The binder covers a patch of the bacterial disulfide-bond oxidoreductase YfcG where leucine and aromatic side chains lie beside a polar loop and several basic residues.

Target sequence: MMKLYFDPQSRSQVAKWMLDEAGVDYEIVPTLIREKAHKKPDYLKINPAGKLPALVDGRTRVFENAAICMYVAEKFPQARLAPSVGSPDRGRYLSLMVYSTAQLEPSMGDSLLGLHSNNSARGWTHFEQAKDAVERELGYGPYLFGAQFTAADVMIGSMFIWHRAFGGRSNRPKIDAYIDRLQARPKGMKFG

The starting design is a 64-residue minibinder that meets this patch mainly through helices 2 and 3.

Starting sequence: MIFDIMDRVIERFESSDDSDDPVLNKALARLLRRVRRNLKESGDPKKAAVVFRAVLNWYDIDVD

Backbone model:
């Protein structure tokens, strides 16, 4: 039984969304941030960053939301949550999984805080450019890979869902419609 | 109440004169005020509790 270390008040909502979309059995291991459970030595052996989520599958430990999503998609290929290895779409899928954590999330964080700096020195783009890239990759949709919902939608989509929840405004009707489609999914990430 | 906790955290970032990073504290205060307004307008106390705590965790803010 896969174990998800989870607090509903954290980024671990993203990994839960992925597991729910995959339709697989897993156990929730409550890891409450208010109790500092994420900083205890036994948890740090699973995720050295002291953050949520983490996934344990037998002897396998996976931390980082993007890694967990990719792990789940590969373990359960029948869920069709990723392009197949060798598919022409696989490269773009890998790029979007990394883009979510390396460009989208940090640029979104800058935007939410109103912090502007020389992003050439920091290795990530401005949030406006990240939104442009996502709109280009979304095309006509409904998802990043057309009709096929994938882990890339979980990762990219969850950043915009969190952005909206934190009071951010995308100012992009196409992205807003995408967020609405994602949250309308039966398993879609909802805060309560 | 969650909004009382939010107000105390916002005041902490606005009133601290001994901060190492007053630019960041000002930015965090502005963000938390936006989050507070958004959650109050939603009228959903379960969502408010989850989202506010998520914001604190996102920015590594200790309320204790």
């Amino acid at each position: 039984m896969m174990k998800l270390y989870f607090d509903p008040q954290s980024r671990s909502q993203v990994a839960k969304w992925m597991l729910d979309e995959a339709g697989v059995d897993y156990e929730i291991v409550p890891t409450l941030i208010r109790e500092k459970a994420h900083k205890k030595p036994d948890y740090l052996k699973i995720n050295p960053a002291g953050k949520l989520p983490a996934l344990v599958d037998g002897r396998t430990r996976v931390f980082e939301n993007a890694a967990i999503c990719m792990y789940v998609a590969e373990k359960f290929p029948q869920a069709r949550l990723a392009p197949s290895v060798g598919s022409p779409d696989r490269g773009r899928y890998l790029s979007l999984m990394v883009y979510s954590t390396a460009q989208l999330e940090p640029s979104m964080g800058d935007s939410l805080l109103g912090l502007h700096s020389n992003n050439s020195a920091r290795g990530w783009t401005h949030f406006e450019q990240a939104k442009d890239a996502v709109e280009r990759e979304l095309g006509y949709g409904p998802y990043l890979f057309g009709a096929q919902f994938t882990a890339a939608d979980v990762m990219i989509g969850s950043m915009f869902i969190w952005h909206r929840a934190f009071g951010g405004r995308s100012n992009r009707p196409k992205i807003d419609a995408y967020i609405d489609r994602l949250q309308a999914r039966p398993k879609g990430m909802k805060f309560g | 109440m969650i909004f009382d906790i939010m107000d105390r955290v916002i005041e902490r970032f606005e009133s601290s004169d001994d901060s190492d990073d007053p630019v960041l504290n000002k930015a965090l205060a502005r963000l938390l005020r936006r989050v507070r307004r958004n959650l109050k307008e939603s009228g959903d106390p379960k969502k408010a509790a989850v989202v506010f705590r998520a914001v604190l965790n996102w920015y590594d803010i200790d309320v204790d």

All structures and binding outcomes here are computed predictions, and none comes from an experiment. Each candidate carries mutations in the binder and is compared with the template, the best design so far.

With A54P, predicted binding is far weaker. The alanine sits in helix 3 against target Q9 and W162, whereas the proline variant cannot be placed reliably. Proline lacks a backbone amide hydrogen and probably disrupts the helix.

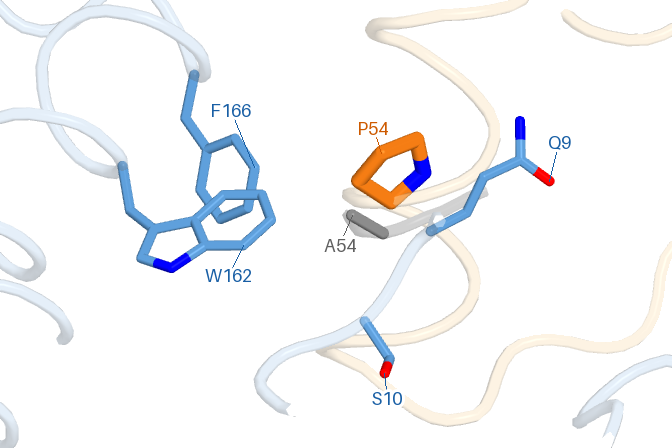
A54P near target Q9, W162 and F166, with the old side chain gray, the new one orange and target residues blue. The close-ups each come from a single predicted structure, whose polar contacts are dashed; the text goes by what most predictions agree on, which may be fewer bonds.

N57I, also in helix 3, ranks far worse. Isoleucine still touches target Q9 and I33 but cannot make asparagine's hydrogen bond to the Q9 backbone, a likely anchor. Binder R30 also loses its bond to the target L113 backbone.

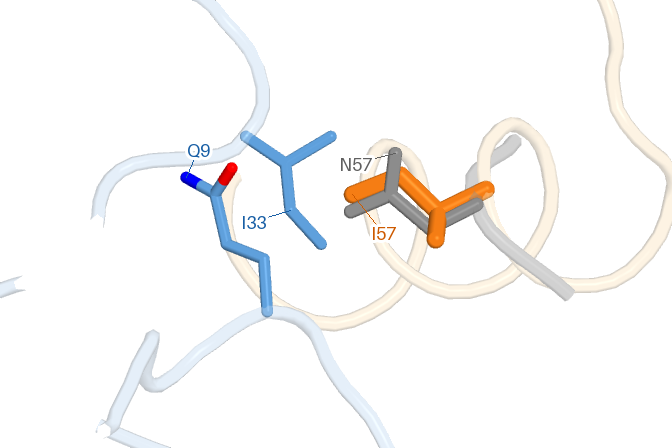
N57I beside target Q9 and I33.

Together, L28I and Y59A reduce predicted binding. Both original residues rest on target L113; isoleucine only grazes it, and alanine makes no lasting contact. Binder V51 also loses its packing. Poorer hydrophobic coverage is a plausible cause, though neither mutation is tested alone.

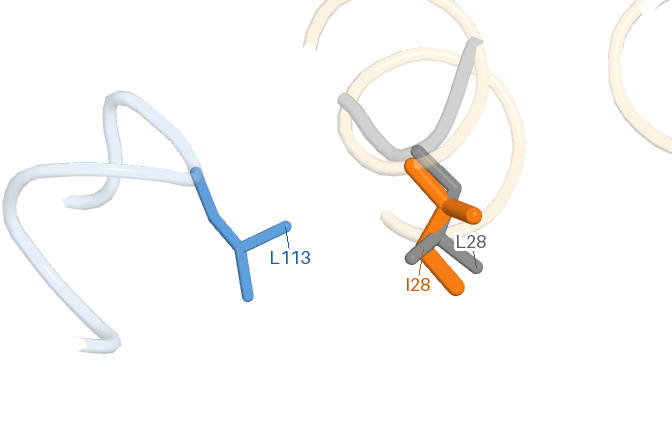
L28I beside target L113.

A54S with Y59F leaves predicted binding essentially unchanged. Serine adds contact with target F166 and phenylalanine with target L112, while binder V51 loses F166. The starting design remains the template.

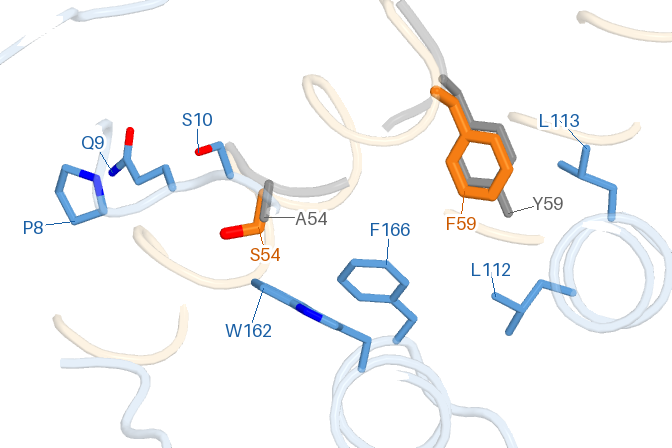
A54S and Y59F with target Q9, L112, L113, W162 and F166.

R53Y improves predicted binding. The helix 3 arginine lies near target R34, placing like charges together. Tyrosine keeps the contact with target Q9 and also lies against that R34, presumably replacing repulsion with packing. This candidate becomes the template.

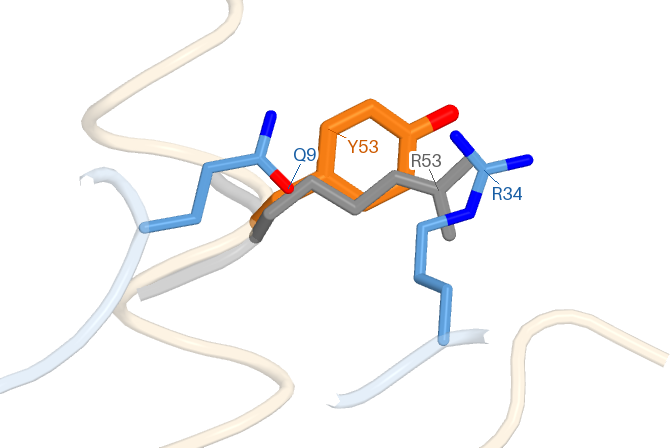
R53Y beside target Q9 and R34.

Adding N38H and Y59F gives a candidate that outperforms the template in silico. In helix 2, histidine keeps asparagine's hydrogen bond to the target R164 backbone, though not that to A165. Phenylalanine, lacking tyrosine's hydroxyl, may better suit the nonpolar surface, and it covers target G109 and L112 as well as L113. Binder W58 also gains target M108 and M159. Both mutations are carried forward, with their separate shares unknown.

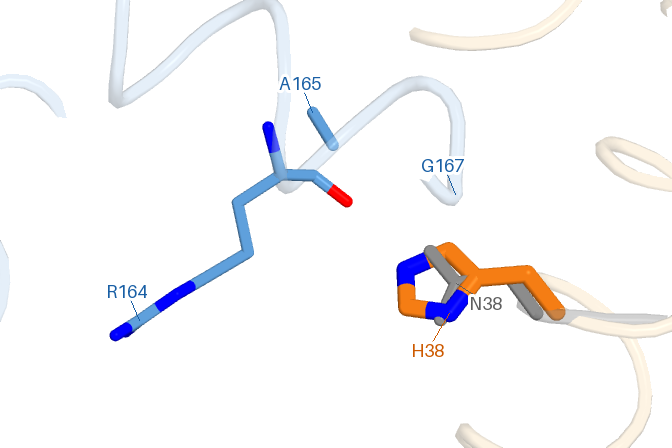
N38H near target R164, A165 and G167.

The pair A54H and W58F ranks about level with the template. Histidine hydrogen bonds to target W162 and the backbones of P8, S10 and F191. The smaller ring at 58 loses target M159, though its backbone bonds to R11. Gains and losses may cancel, and the template stays.

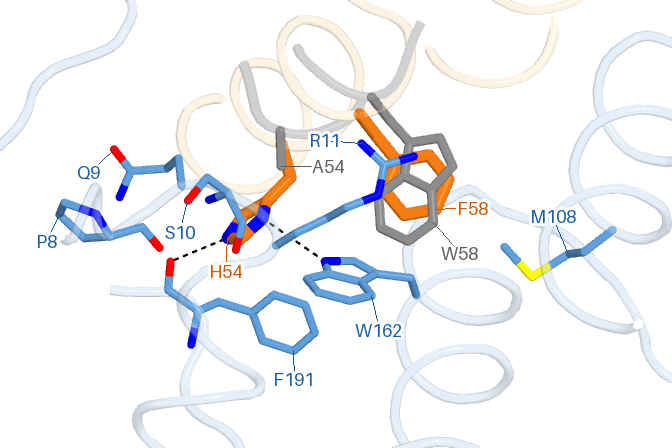
W58F and A54H among target P8, S10, R11, M108, W162 and F191.

Combining A27I, Y53F, F59I and D64Q makes predicted binding much weaker. Positions 27 and 53 keep their partners, and terminal residue 64 has none before or after. The clearest change is at 59, where isoleucine gives up target G109, L112 and L113. This suggests that the ring's reach matters, although the other mutations may contribute.

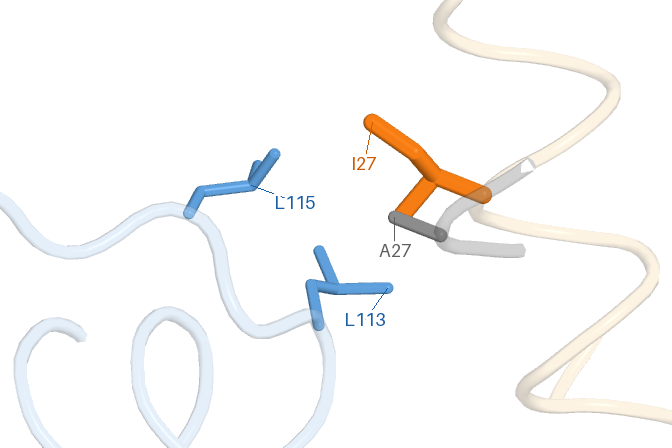
A27I beside target L113 and L115.

A candidate bearing L31Y, V50M, A54D and D64E is predicted to bind far worse. Tyrosine adds target L113, the methionine backbone bonds to target Q9, and residue 64 stays free. Aspartate loses target W162 and puts a charge beside F166. Stripping water from that charge may be costly, but the effect is not isolated.

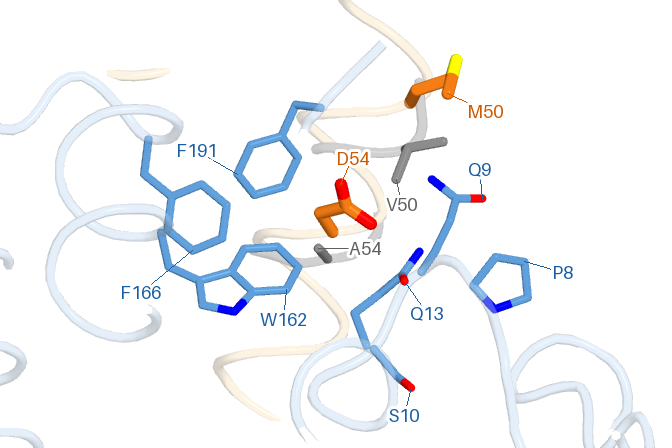
A54D and V50M near target Q9, W162, F166 and F191.

The set L24Y, L31K, H38Q and F59Y underperforms by a wide margin in silico. Y24 gains target L113, K31 bonds to the target L112 backbone, and Q38 keeps the bond to target R164. However, binder R34 loses its own bond to L112, and Y59 retains only L113. Added charge and polarity may suit these leucines poorly.

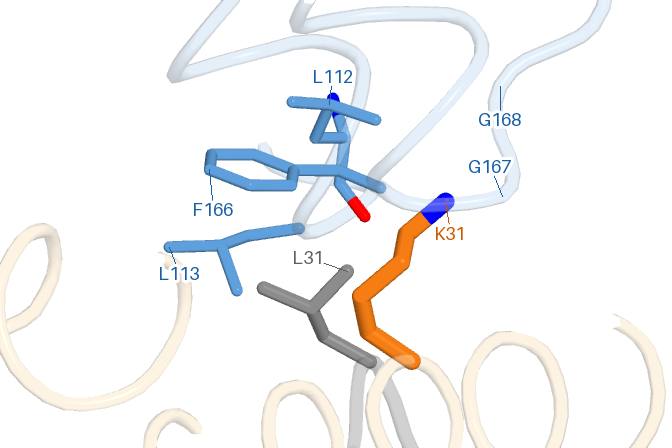
L31K near target L112, L113 and F166.

Predicted binding is sharply reduced by R34F with W58Q. In helix 2, phenylalanine trades arginine's bond to the target L112 backbone for contact with G167. Glutamine bonds to target R11 but gives up tryptophan's broad packing, including M108, M159, W162 and F166. Uncovering that hydrophobic surface probably contributes.

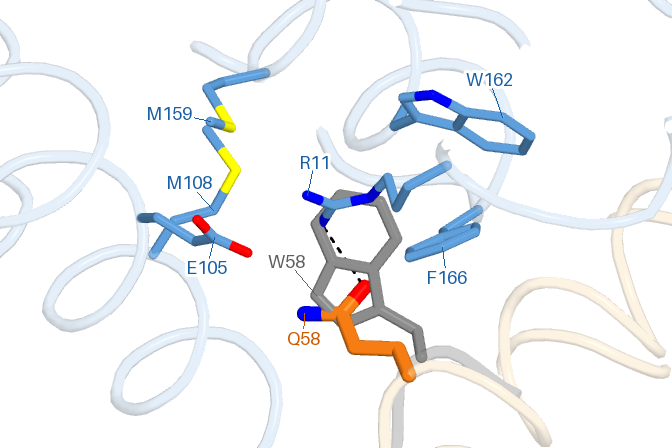
W58Q among target R11, M108, M159, W162 and F166.

On its own, A54H ranks worse. Histidine adds target F191 and a bond to the S10 backbone, but elsewhere binder V35, H38 and F59 lose contacts with target F166, R164 and G167's fellow glycine G109, respectively. The larger side chain may shift the binder, at a cost that depends on its neighbours.

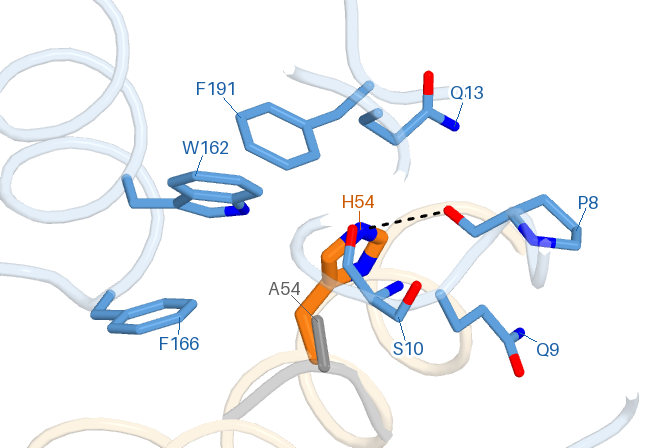
A54H near target S10, W162, F166 and F191.

L31Y paired with R34K weakens predicted binding. Tyrosine gains target L113 and a bond to the F166 backbone, but lysine makes no stable contact to replace arginine's bond to target L112. Binder V35, H38 and V51 also shed contacts, and the losses seem to outweigh the gains.

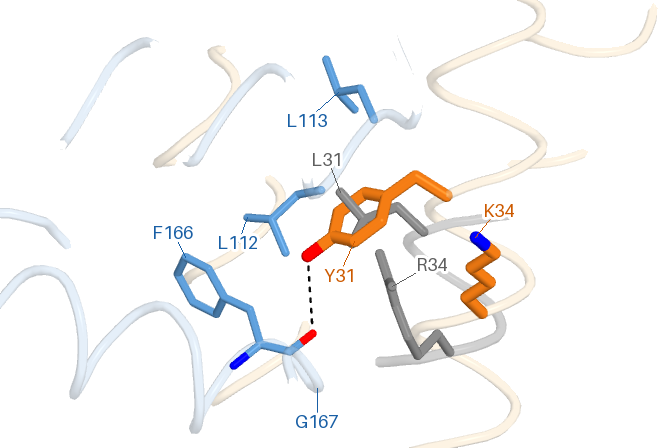
L31Y and R34K with target L112, L113, F166 and G167.

V50D leaves predicted binding about the same. Valine in helix 3 only brushes the target, whereas aspartate hydrogen bonds to target Q9 and touches F191. Losses elsewhere, including binder V51 against target A165, may offset this, and the template stands.

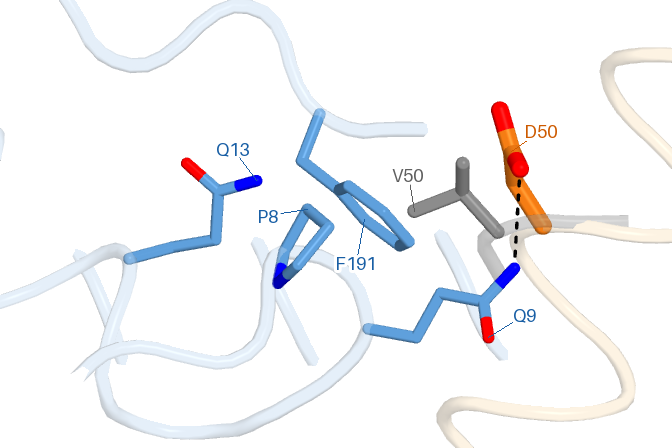
V50D near target P8, Q9, Q13 and F191.

With L31M, V50D, V51I and A54H together, predicted binding is stronger. Flexible methionine spans target L112 and L113, where leucine touches only L112. Aspartate bonds to target Q9 and the G192 backbone, while isoleucine keeps valine's partners, target A165, F166 and F191. Histidine lies among the target's aromatic rings and bonds to W162 and the P8 backbone. Binder H38 now bonds to the target backbone at A165 and G167 instead of R164.

All four mutations enter the template. Since V50D alone is neutral and A54H alone unfavorable, the gain presumably comes from L31M, V51I or the way the mutations fit together.

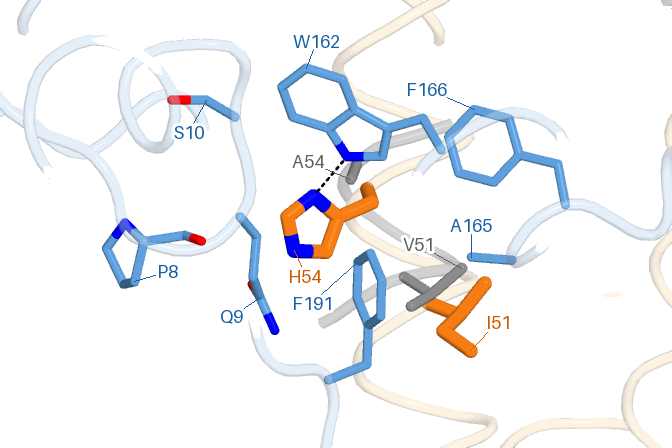
A54H and V51I among target P8, W162, A165, F166 and F191.

R30M with Y53L is predicted to bind worse. Arginine 30 hardly engages the target, and methionine makes no lasting contact. Leucine keeps target Q9 but loses target R34, suggesting that tyrosine offers useful reach as well as a neutral side chain.

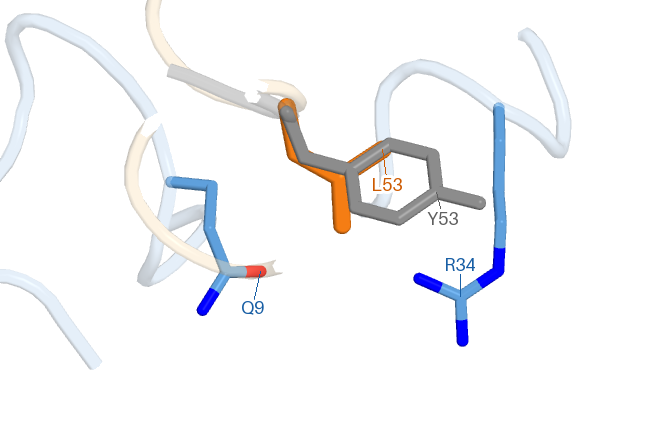
Y53L beside target Q9 and R34.

The combination of M31F, F59Y, I61L and D62E underperforms in silico. F31 adds target F166, loop residue 61 stays out of contact, and glutamate preserves the salt bridge to target K36. Tyrosine at 59 again loses target L112, which fits a preference for phenylalanine without proving it.

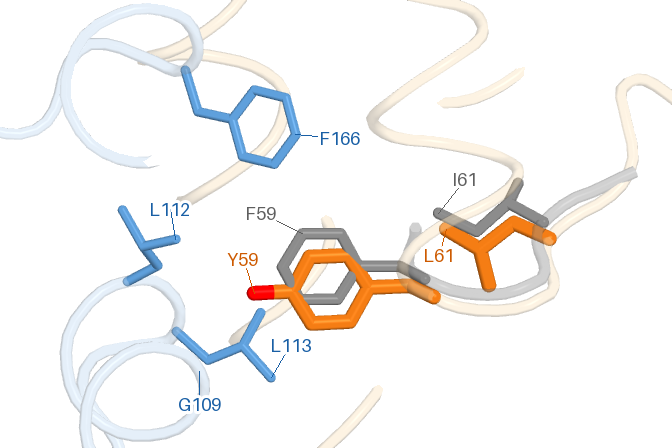
F59Y and I61L with target G109, L112, L113 and F166.

I51A greatly reduces predicted binding. Isoleucine nestles against target A165, F166 and F191, while alanine scarcely reaches A165 and F166. Binder H38, K46 and K47 lose packing too, so bulk at 51 probably supports the surrounding interface.

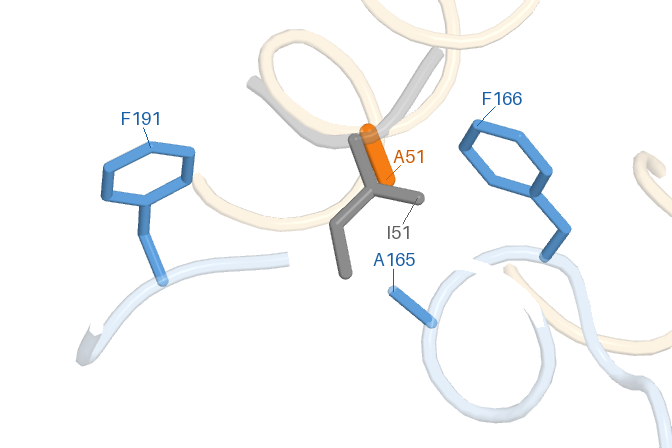
I51A near target A165, F166 and F191.

The best design overall is the template carrying L31M, N38H, V50D, V51I, R53Y, A54H and Y59F. It ranks far better than the starting design, and its interface is predicted with confidence.

Final sequence: MIFDIMDRVIERFESSDDSDDPVLNKALARMLRRVRRHLKESGDPKKAADIFYHVLNWFDIDVD

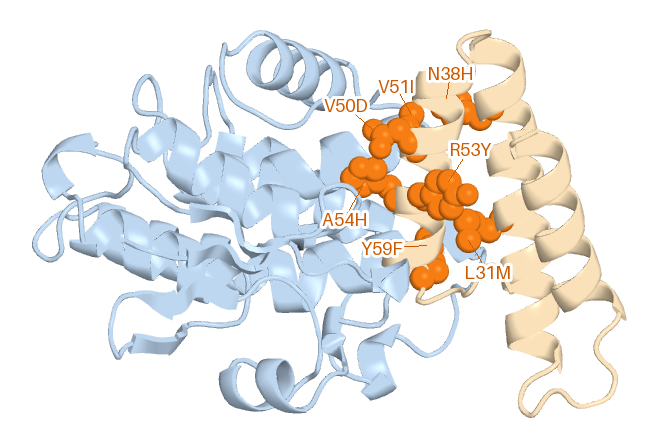
The final complex, with the target pale blue, the binder pale orange and side chains that differ from the start as orange spheres.

For this target, the predictions favor a hydrophobic core on binder helix 3: a bulky aliphatic residue at 51 against target A165, F166 and F191, a large aromatic at 58 over target M108 and W162, and phenylalanine at 59 on target L112 and L113. Binder M31 helps cover those leucines. Several of these preferences rest on combined mutations and are less certain than the case for bulk at 51.

Around that core, the favored design hydrogen bonds to the target backbone through binder R34, H38, D50 and N57, and sets neutral Y53 against target R34. Position 54 accepts a small residue, or histidine when its neighbours suit it. The predictions argue against proline at 54, alanine at 51, isoleucine at 57 and arginine at 53, and more tentatively against charge at 31 or 54 and loss of the rings at 58 and 59.